Side-chain replacements in a minibinder against a putative type II restriction endonuclease

A loop-borne tryptophan is the most distinctive residue of this site on a putative bacterial type II restriction endonuclease. It lies alongside a phenylalanine, several leucines and several basic side chains, opposite an 84-residue minibinder. Every structure and every rise or fall in binding described here comes from computation, and none has been checked by experiment.

Target sequence: MVNDERLLIASHIKPWIKCNDKEKIDPKNGIILTPTYDKLFDRGFISFDENKRLLLSPWLSPMNIKRLNLSENKIIKELQLDIQRENYMQYHRENVFKR

Starting binder: MKSLSERLREVIKENEKDLRDMGFDWVDVDIFREGDILKIKVYYDASNTSPDVLASNFYLFFLINFPQYLDSLIEVTMIYEKLN

Predicted structure:
């Protein structure tokens, strides 16, 4: 089990390579995730809805879901998702998240 | 002491069902460093799952079993080898 939950990473919500000049420097294009969630998010295996619910890709293997102790639709209360970040998260849901 | 390659092969053998559920009909590996990058060559056969999905799930499988590499640069290369 990957369990280094005390190490937190600032992750781009909309991938940097897809950003325009304004988005590249926007501090709202960032979200704080554990290393595990950062890897899942970056690979499109997870995303978040506007109510902070965890979305799981159908392409994430069931065994990885079990071993990472992931629960679809779990509300992540600590997630710093506000209205300004939601526009970037909508991009992630539509373009990065593996459907 | 066992090499990382030997340890990874043991983990694969211990988790054959999980890897089959992930989409691998067959899988074998070679793992080595090239500069700062840990490279994993995954030799595989699969009927119903794209290599992109397999690579991504194998990457997570690797990190779950070897969490000391969480901060490492890791490259997974999928090499298709149909079973004869």
């Amino acid at each position: 089990m990957v369990n280094d939950e005390r190490l937190l990473i600032a992750s781009h919500i909309k991938p940097w390579i897809k950003c325009n000049d304004k988005e590249k420097i926007d501090p709202k294009n960032g979200i704080i995730l554990t290393p595990t969630y950062d890897k899942l998010f970056d690979r499109g295996f997870i995303s978040f809805d506007e109510n902070k619910r965890l979305l799981l890709s159908p392409w994430l293997s069931p065994m990885n879901i079990k071993r990472l102790n992931l629960s679809e639709n779990k509300i992540i209360k600590e997630l710093q998702l506000d209205i300004q970040r939601e526009n970037y998260m909508q991009y992630h849901r539509e373009n990065v998240f593996k459907r | 002491m066992k090499s990382l390659s030997e340890r990874l092969r043991e983990v694969i053998k211990e988790n054959e069902k999980d890897l089959r559920d992930m989409g691998f009909d067959w899988v074998d590996v070679d793992i080595f460093r090239e500069g700062d990058i840990l490279k994993i060559k995954v030799y595989y056969d699969a009927s119903n799952t794209s290599p992109d999905v397999l690579a991504s799930n194998f990457y997570l499988f690797f990190l779950i079993n070897f969490p000391q590499y969480l901060d490492s640069l890791i490259e997974v290369t999928m090499i298709y080898e149909k079973l004869n």

The binder initially meets the target mainly through its second helix, which faces the target's W59, F45, L40 and N64, while its first helix reaches R67. Each candidate carries script-chosen replacements in the binder and is compared with the running best, at first the starting design.

The first candidate is D18Y+L60V+L70I. Binder D18, in the first helix, forms a salt bridge with target R67 and touches M63; binder L60, in the second, meets target L40 and F45; and loop residue L70 lies against target P35 and K39. Computed binding goes down. No reliable pose emerges, and the lost charge cannot be separated from the reshaped leucines as a cause.

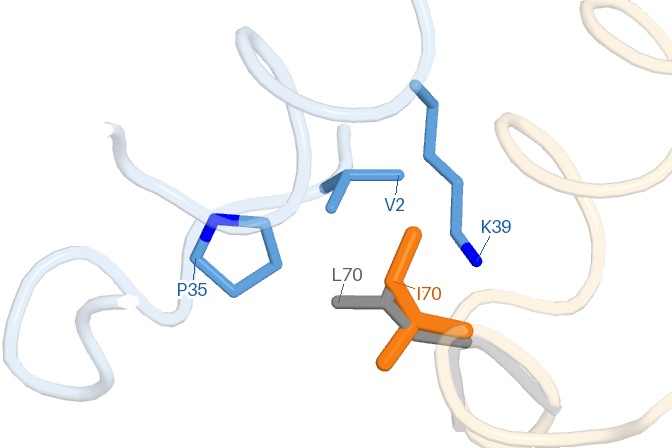
L70I near target P35 and K39, overlaid on the earlier pose, with the old side chain gray, the new one orange and target residues blue. Here and below, any dashes link polar atoms that lie close in one sampled model; the text goes by what most predictions agree on, which may be fewer bonds.

I64V shortens a second-helix residue that rests against target N64, R67 and L68. This candidate is a poorer predicted binder. Its placement is uncertain, but valine is just one methylene smaller than isoleucine, which suggests that this patch needs the longer reach.

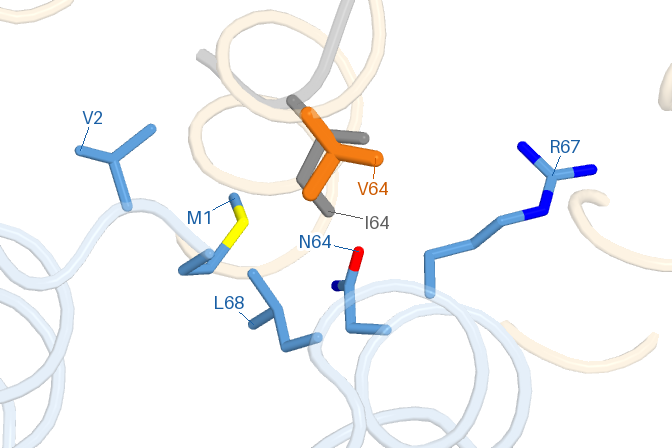
I64V beside target N64, R67 and L68.

D18G+N57I removes the partner of target R67 and alters binder N57, a second-helix residue that touches target F45 and S61 and hydrogen-bonds to N64 and to the backbone of W59 and S61. The pair underperforms in silico and cannot be positioned reliably. Glycine offers no charge and isoleucine no side-chain hydrogen bonds, so either could be responsible.

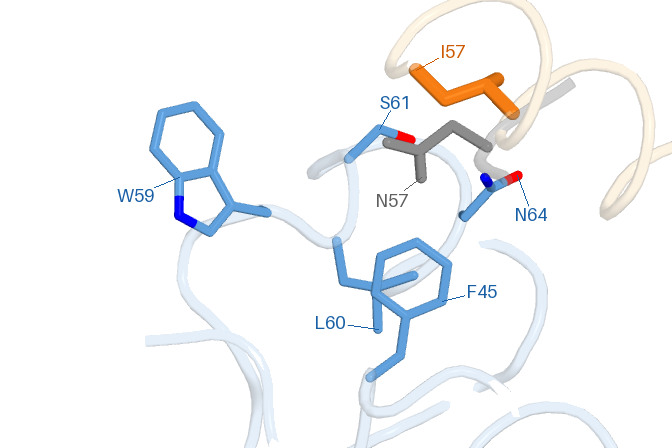
N57I overlaid on the earlier pose, with target W59, S61 and N64.

N57D+F61L changes the same hydrogen-bonding asparagine, together with binder F61, which only grazes target N64 and R67. The combination is predicted to impair binding, and its geometry is unresolved. Aspartate has asparagine's shape but cannot donate a hydrogen bond to a backbone carbonyl, a plausible cost, although F61L may contribute.

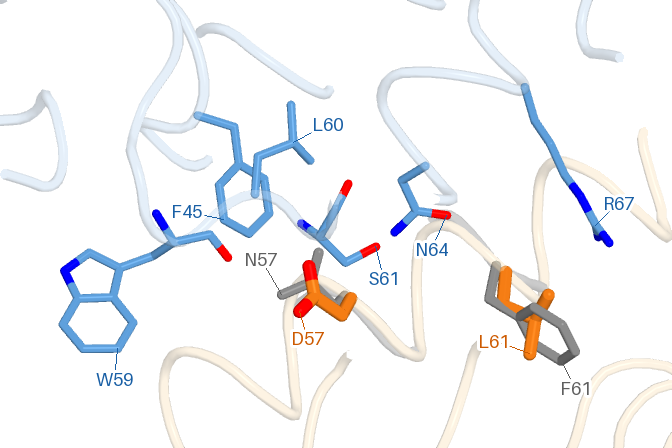
N57D+F61L overlaid on the earlier pose, near target W59, S61, N64 and R67.

In D18M+S56Q, the aspartate paired with target R67 becomes methionine, and a second-helix serine touching target F45 becomes glutamine. The modelled interface deteriorates, leaving no trustworthy pose. Methionine cannot keep the salt bridge, and glutamine may be too polar for its aromatic neighbour.

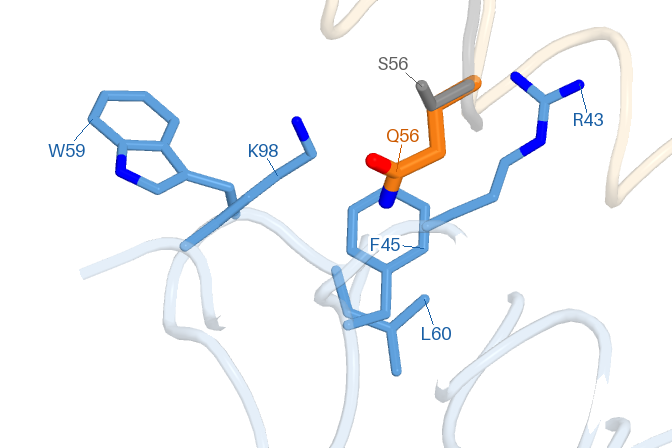
S56Q overlaid on the earlier pose, near target R43, F45 and W59.

V53I+S56I+I64F enlarges three second-helix residues: V53 against target W59, S56 against F45, and I64 against N64, R67 and L68. Computed binding goes up greatly, and this becomes the running best. Binder I53 now meets target F45 as well as W59, I56 spans K39, L40 and F45, and F64 retains only R67. The pose shifts, bringing binder M22, N57 and Y59 against target M63, L60 and T36, respectively. Binder N15 loses its hydrogen bond to R67, Y59 leaves R43, and binder L60 leaves F45. Burying a hydrophobic side chain in place of serine is an attractive explanation, though the three replacements are not separated.

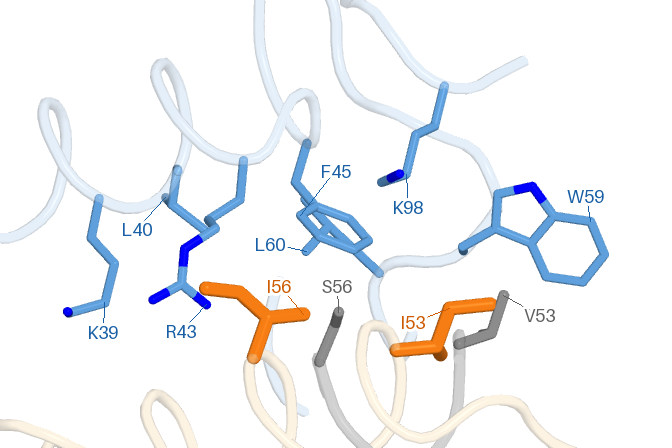
S56I+V53I among target K39, L40, F45 and W59.

I53V+V76I restores valine where the binder meets target F45 and W59, and enlarges a third-strand residue with no persistent target contact. The result is a better predicted binder, and both replacements are carried forward. V53 keeps both aromatic partners, so valine appears sufficient. I76 stays off the interface, while binder loop residue D71 gains a salt bridge with target R6 and contact with P35. An indirect adjustment of the loop is possible, but neither replacement can claim the credit alone.

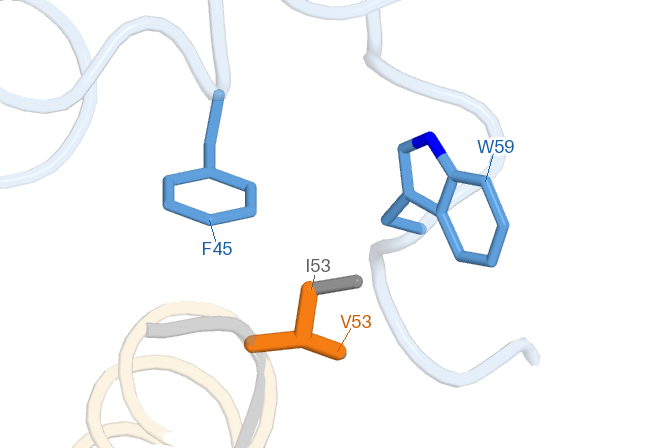
I53V against target F45 and W59.

Y59V+F61Y+F64Y again alters the second helix. Binder Y59 hydrogen-bonds to target T36 and lies along T36 and K39, F61 brushes M63 and N64, and F64 leans on R67. The candidate underperforms badly in silico. Y61 settles against target M63, Y64 reaches R67 and L68, and the backbone of binder L70 gains a hydrogen bond to T36. However, V59 scarcely reaches K39, and binder D71 leaves P35. Losing the tyrosine at 59 may outweigh the additions.

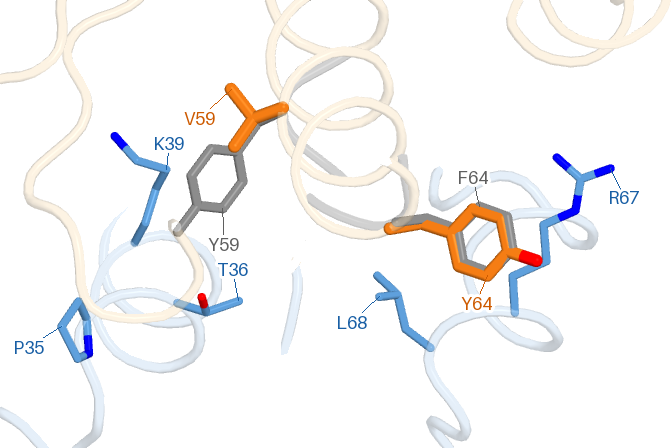
Y59V+F64Y with target T36, K39, R67 and L68.

D18N neutralizes the first-helix aspartate that touches target M63 and pairs with R67. Computed binding goes down sharply, and no dependable pose remains. Because size and shape hardly change, the negative charge is probably what matters, consistent with the earlier candidates that removed it.

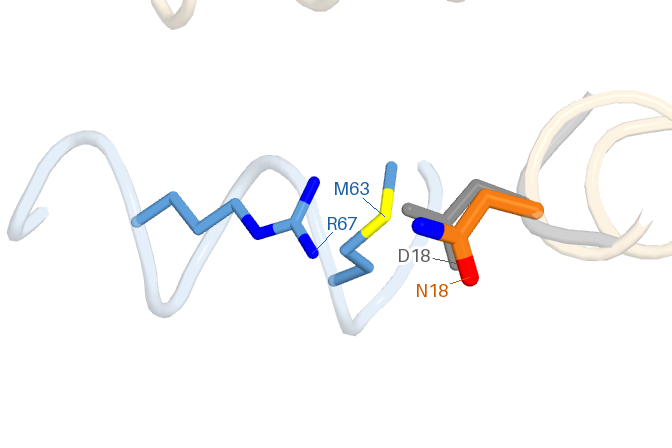
D18N overlaid on the earlier pose, beside target M63 and R67.

A55E+N57L+F64D replaces a second-helix alanine that skims target R43, the asparagine bonded to target W59, S61 and N64, and the phenylalanine on R67. This is a far poorer predicted binder, with uncertain placement. Acids near arginines look attractive on paper, but any benefit may be swamped by losing the asparagine's hydrogen bonds and the hydrophobic surface at 64.

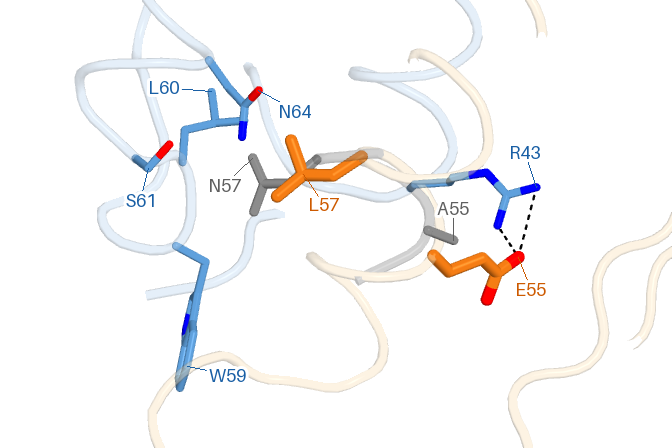
N57L+A55E near target R43, W59, S61 and N64.

Y59N exchanges the binder tyrosine that contacts target T36 and K39 for a smaller polar residue. The modelled interface deteriorates severely, and the binder cannot be placed with confidence. Asparagine can form hydrogen bonds, but probably lacks the reach to serve T36 and the broad ring to cover the lysine's aliphatic stem.

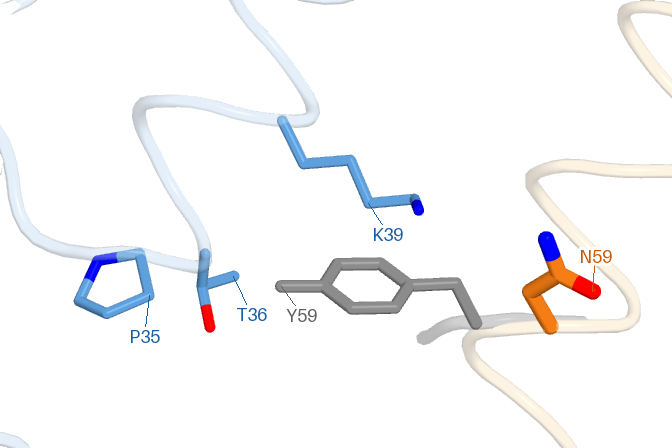
Y59N with target P35, T36 and K39.

L73Y puts an aromatic ring at a binder loop position that touches target L7. It is predicted to impair binding. Y73 contacts target I9 instead, and nearby binder D71 loses contact with P35, suggesting that the bulkier side chain disturbs the seating of the loop.

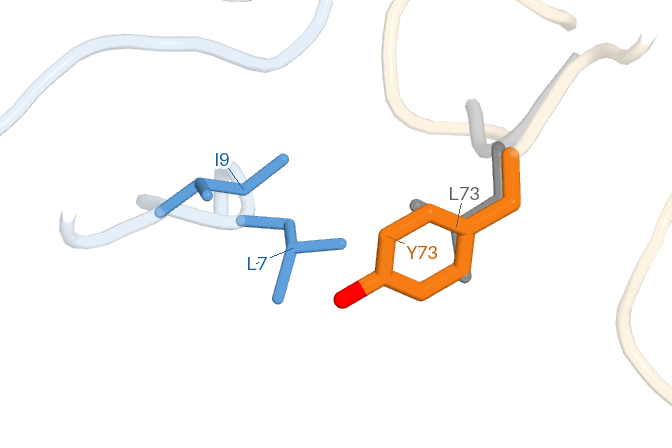
L73Y beside target L7 and I9.

I56V+Y59F+L73K shortens the isoleucine against target K39, L40 and F45, removes the hydroxyl from the tyrosine bonded to T36, and puts a charge in place of the leucine touching L7. Computed binding goes down steeply, with no credible pose. Each replacement could weaken a different contact, so the loss cannot be assigned to one.

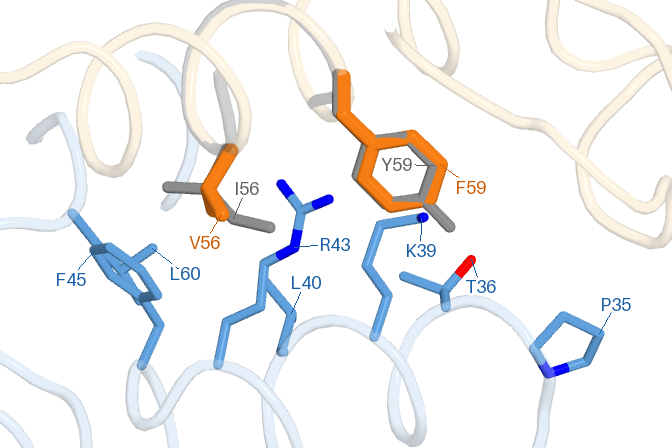
I56V+Y59F near target T36, K39, L40 and F45.

A55Q+D71M+S72I changes binder A55 and S72, which make only glancing contact with target R43 and P35, respectively. It also replaces binder D71, which pairs with target R6, touches T34 and P35, and hydrogen-bonds to T36 and its backbone. The candidate is a much poorer predicted binder, and its pose is unresolved. Methionine cannot reproduce that polar network, making D71M the likeliest cause, though it is not tested alone.

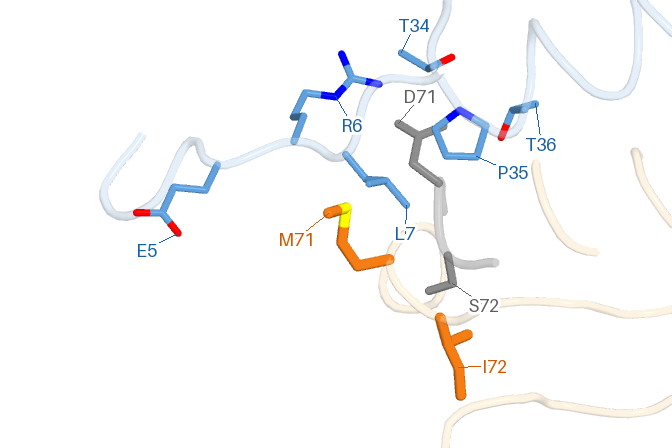
D71M+S72I overlaid on the earlier pose, with target R6, T34, P35 and T36.

D18I+L60F+F64L affects the aspartate paired with target R67, the leucine now nestled among target L40, N64 and L68, and the phenylalanine resting on R67. It underperforms by a wide margin in silico and yields no reliable arrangement. Given D18N, the missing charge could suffice as an explanation, so little is learned about the other two replacements.

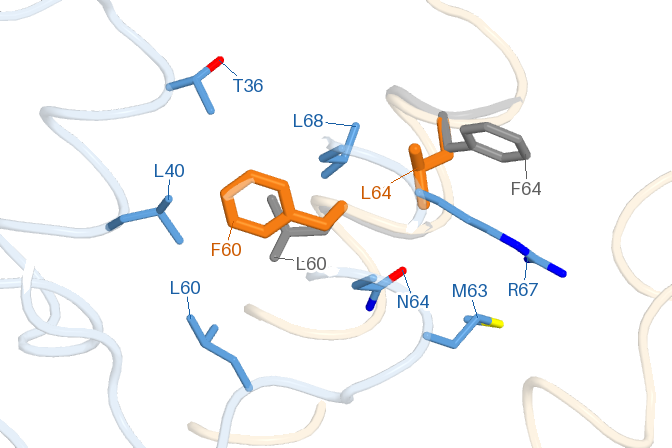
L60F+F64L overlaid on the earlier pose, among target L40, N64, R67 and L68.

L60V+L70V shortens two binder leucines, the first touching target L40, N64 and L68 and the second just reaching T36. The modelled interface deteriorates greatly. V60 keeps N64 and L68 but loses L40, while V70 only brushes R6, P35 and T36. Binder D18 leaves target M63, Y59 loses its hydrogen bond to T36, and D71 trades P35 for L7. New salt bridges from binder D52 to target R43 and K98 do not compensate. Valine at 60 may be too short to keep the helix seated, although L70V could share the blame.

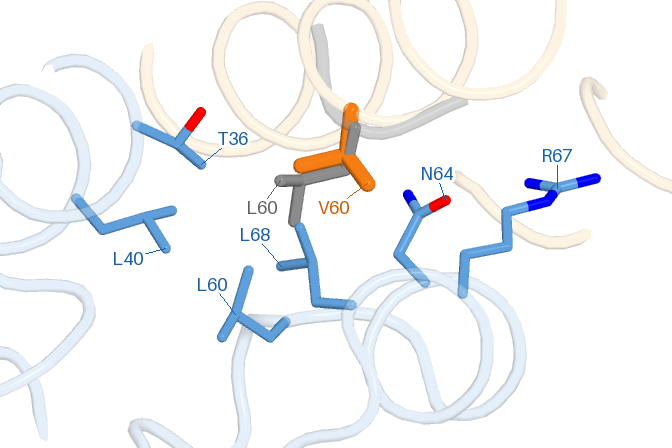
L60V among target L40, N64 and L68.

F64I returns isoleucine to the binder position where phenylalanine touches only target R67. It outperforms the running best in silico and takes its place. I64 regains target N64 and L68 alongside R67, so a branched aliphatic side chain seems to fit this patch better than a flat ring. The earlier large gain therefore probably arose despite I64F.

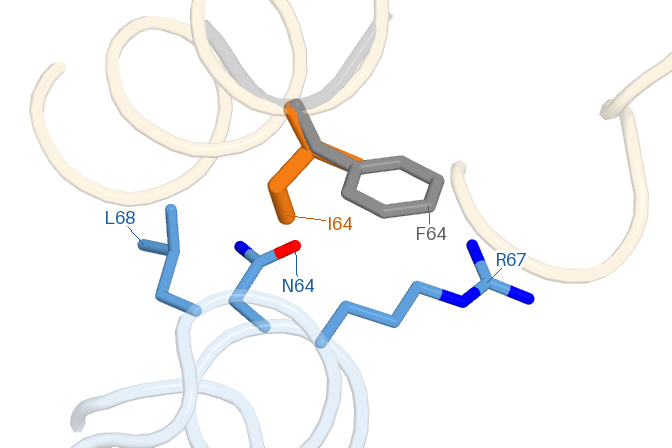
F64I against target N64, R67 and L68.

N57I+L60T replaces the asparagine hydrogen-bonded to target W59, S61 and N64 and the leucine touching target L40, N64 and L68. The pair is predicted to impair binding severely, and no convincing pose is found. A polar site receives a hydrophobic residue and a largely hydrophobic site a small polar one; either mismatch could explain the result.

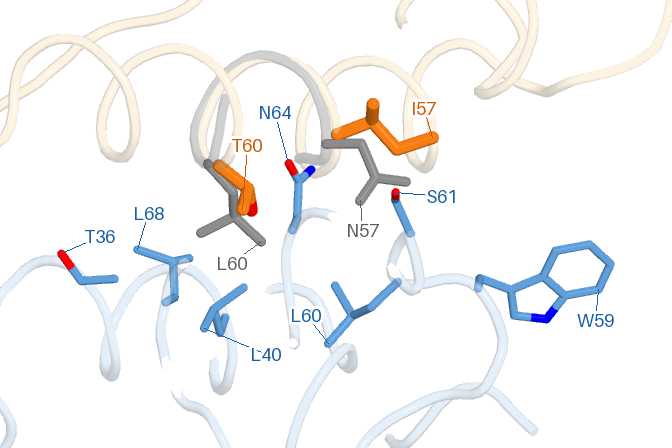
N57I+L60T overlaid on the earlier pose, near target L40, W59, S61, N64 and L68.

The best design overall is the candidate that introduces F64I. With positions 53 and 64 restored, it differs from the start only by S56I+V76I, yet it is a far better predicted binder with a confidently modelled interface. Of the two replacements, only S56I lies against the target.

Final binder: MKSLSERLREVIKENEKDLRDMGFDWVDVDIFREGDILKIKVYYDASNTSPDVLAINFYLFFLINFPQYLDSLIEITMIYEKLN

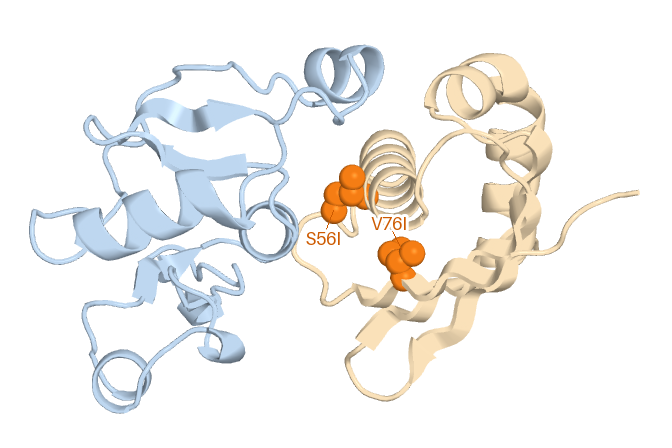
The final complex, with the target pale blue, the binder pale orange and side chains that differ from the start as orange spheres.

For this target, the predictions favor an aliphatic face on the binder's second helix: valine at 53 against target F45 and W59, isoleucine at 56 against K39, L40 and F45, leucine at 60 against L40, N64 and L68, and isoleucine at 64 against N64, R67 and L68. Leucine also suits binder loop position 73, beside target L7. Among these, they favor precisely matched polar groups on the binder: aspartate at 18 for target R67, asparagine at 57 for N64 and the backbone of W59 and S61, tyrosine at 59 for T36 and K39, and aspartate at 71 for R6.

Single replacements argue most directly against neutralizing binder position 18, shrinking 59 to asparagine, placing valine or phenylalanine at 64, or putting tyrosine at 73. The preferences at 53, 56, 57, 60 and 71, like any benefit of isoleucine at 76, rest on combined replacements and are less certain. Broadly, the predictions favor filling the hydrophobic patch around target L40 and F45 while avoiding any exchange of the surrounding hydrogen bonds and salt bridges for hydrophobic bulk.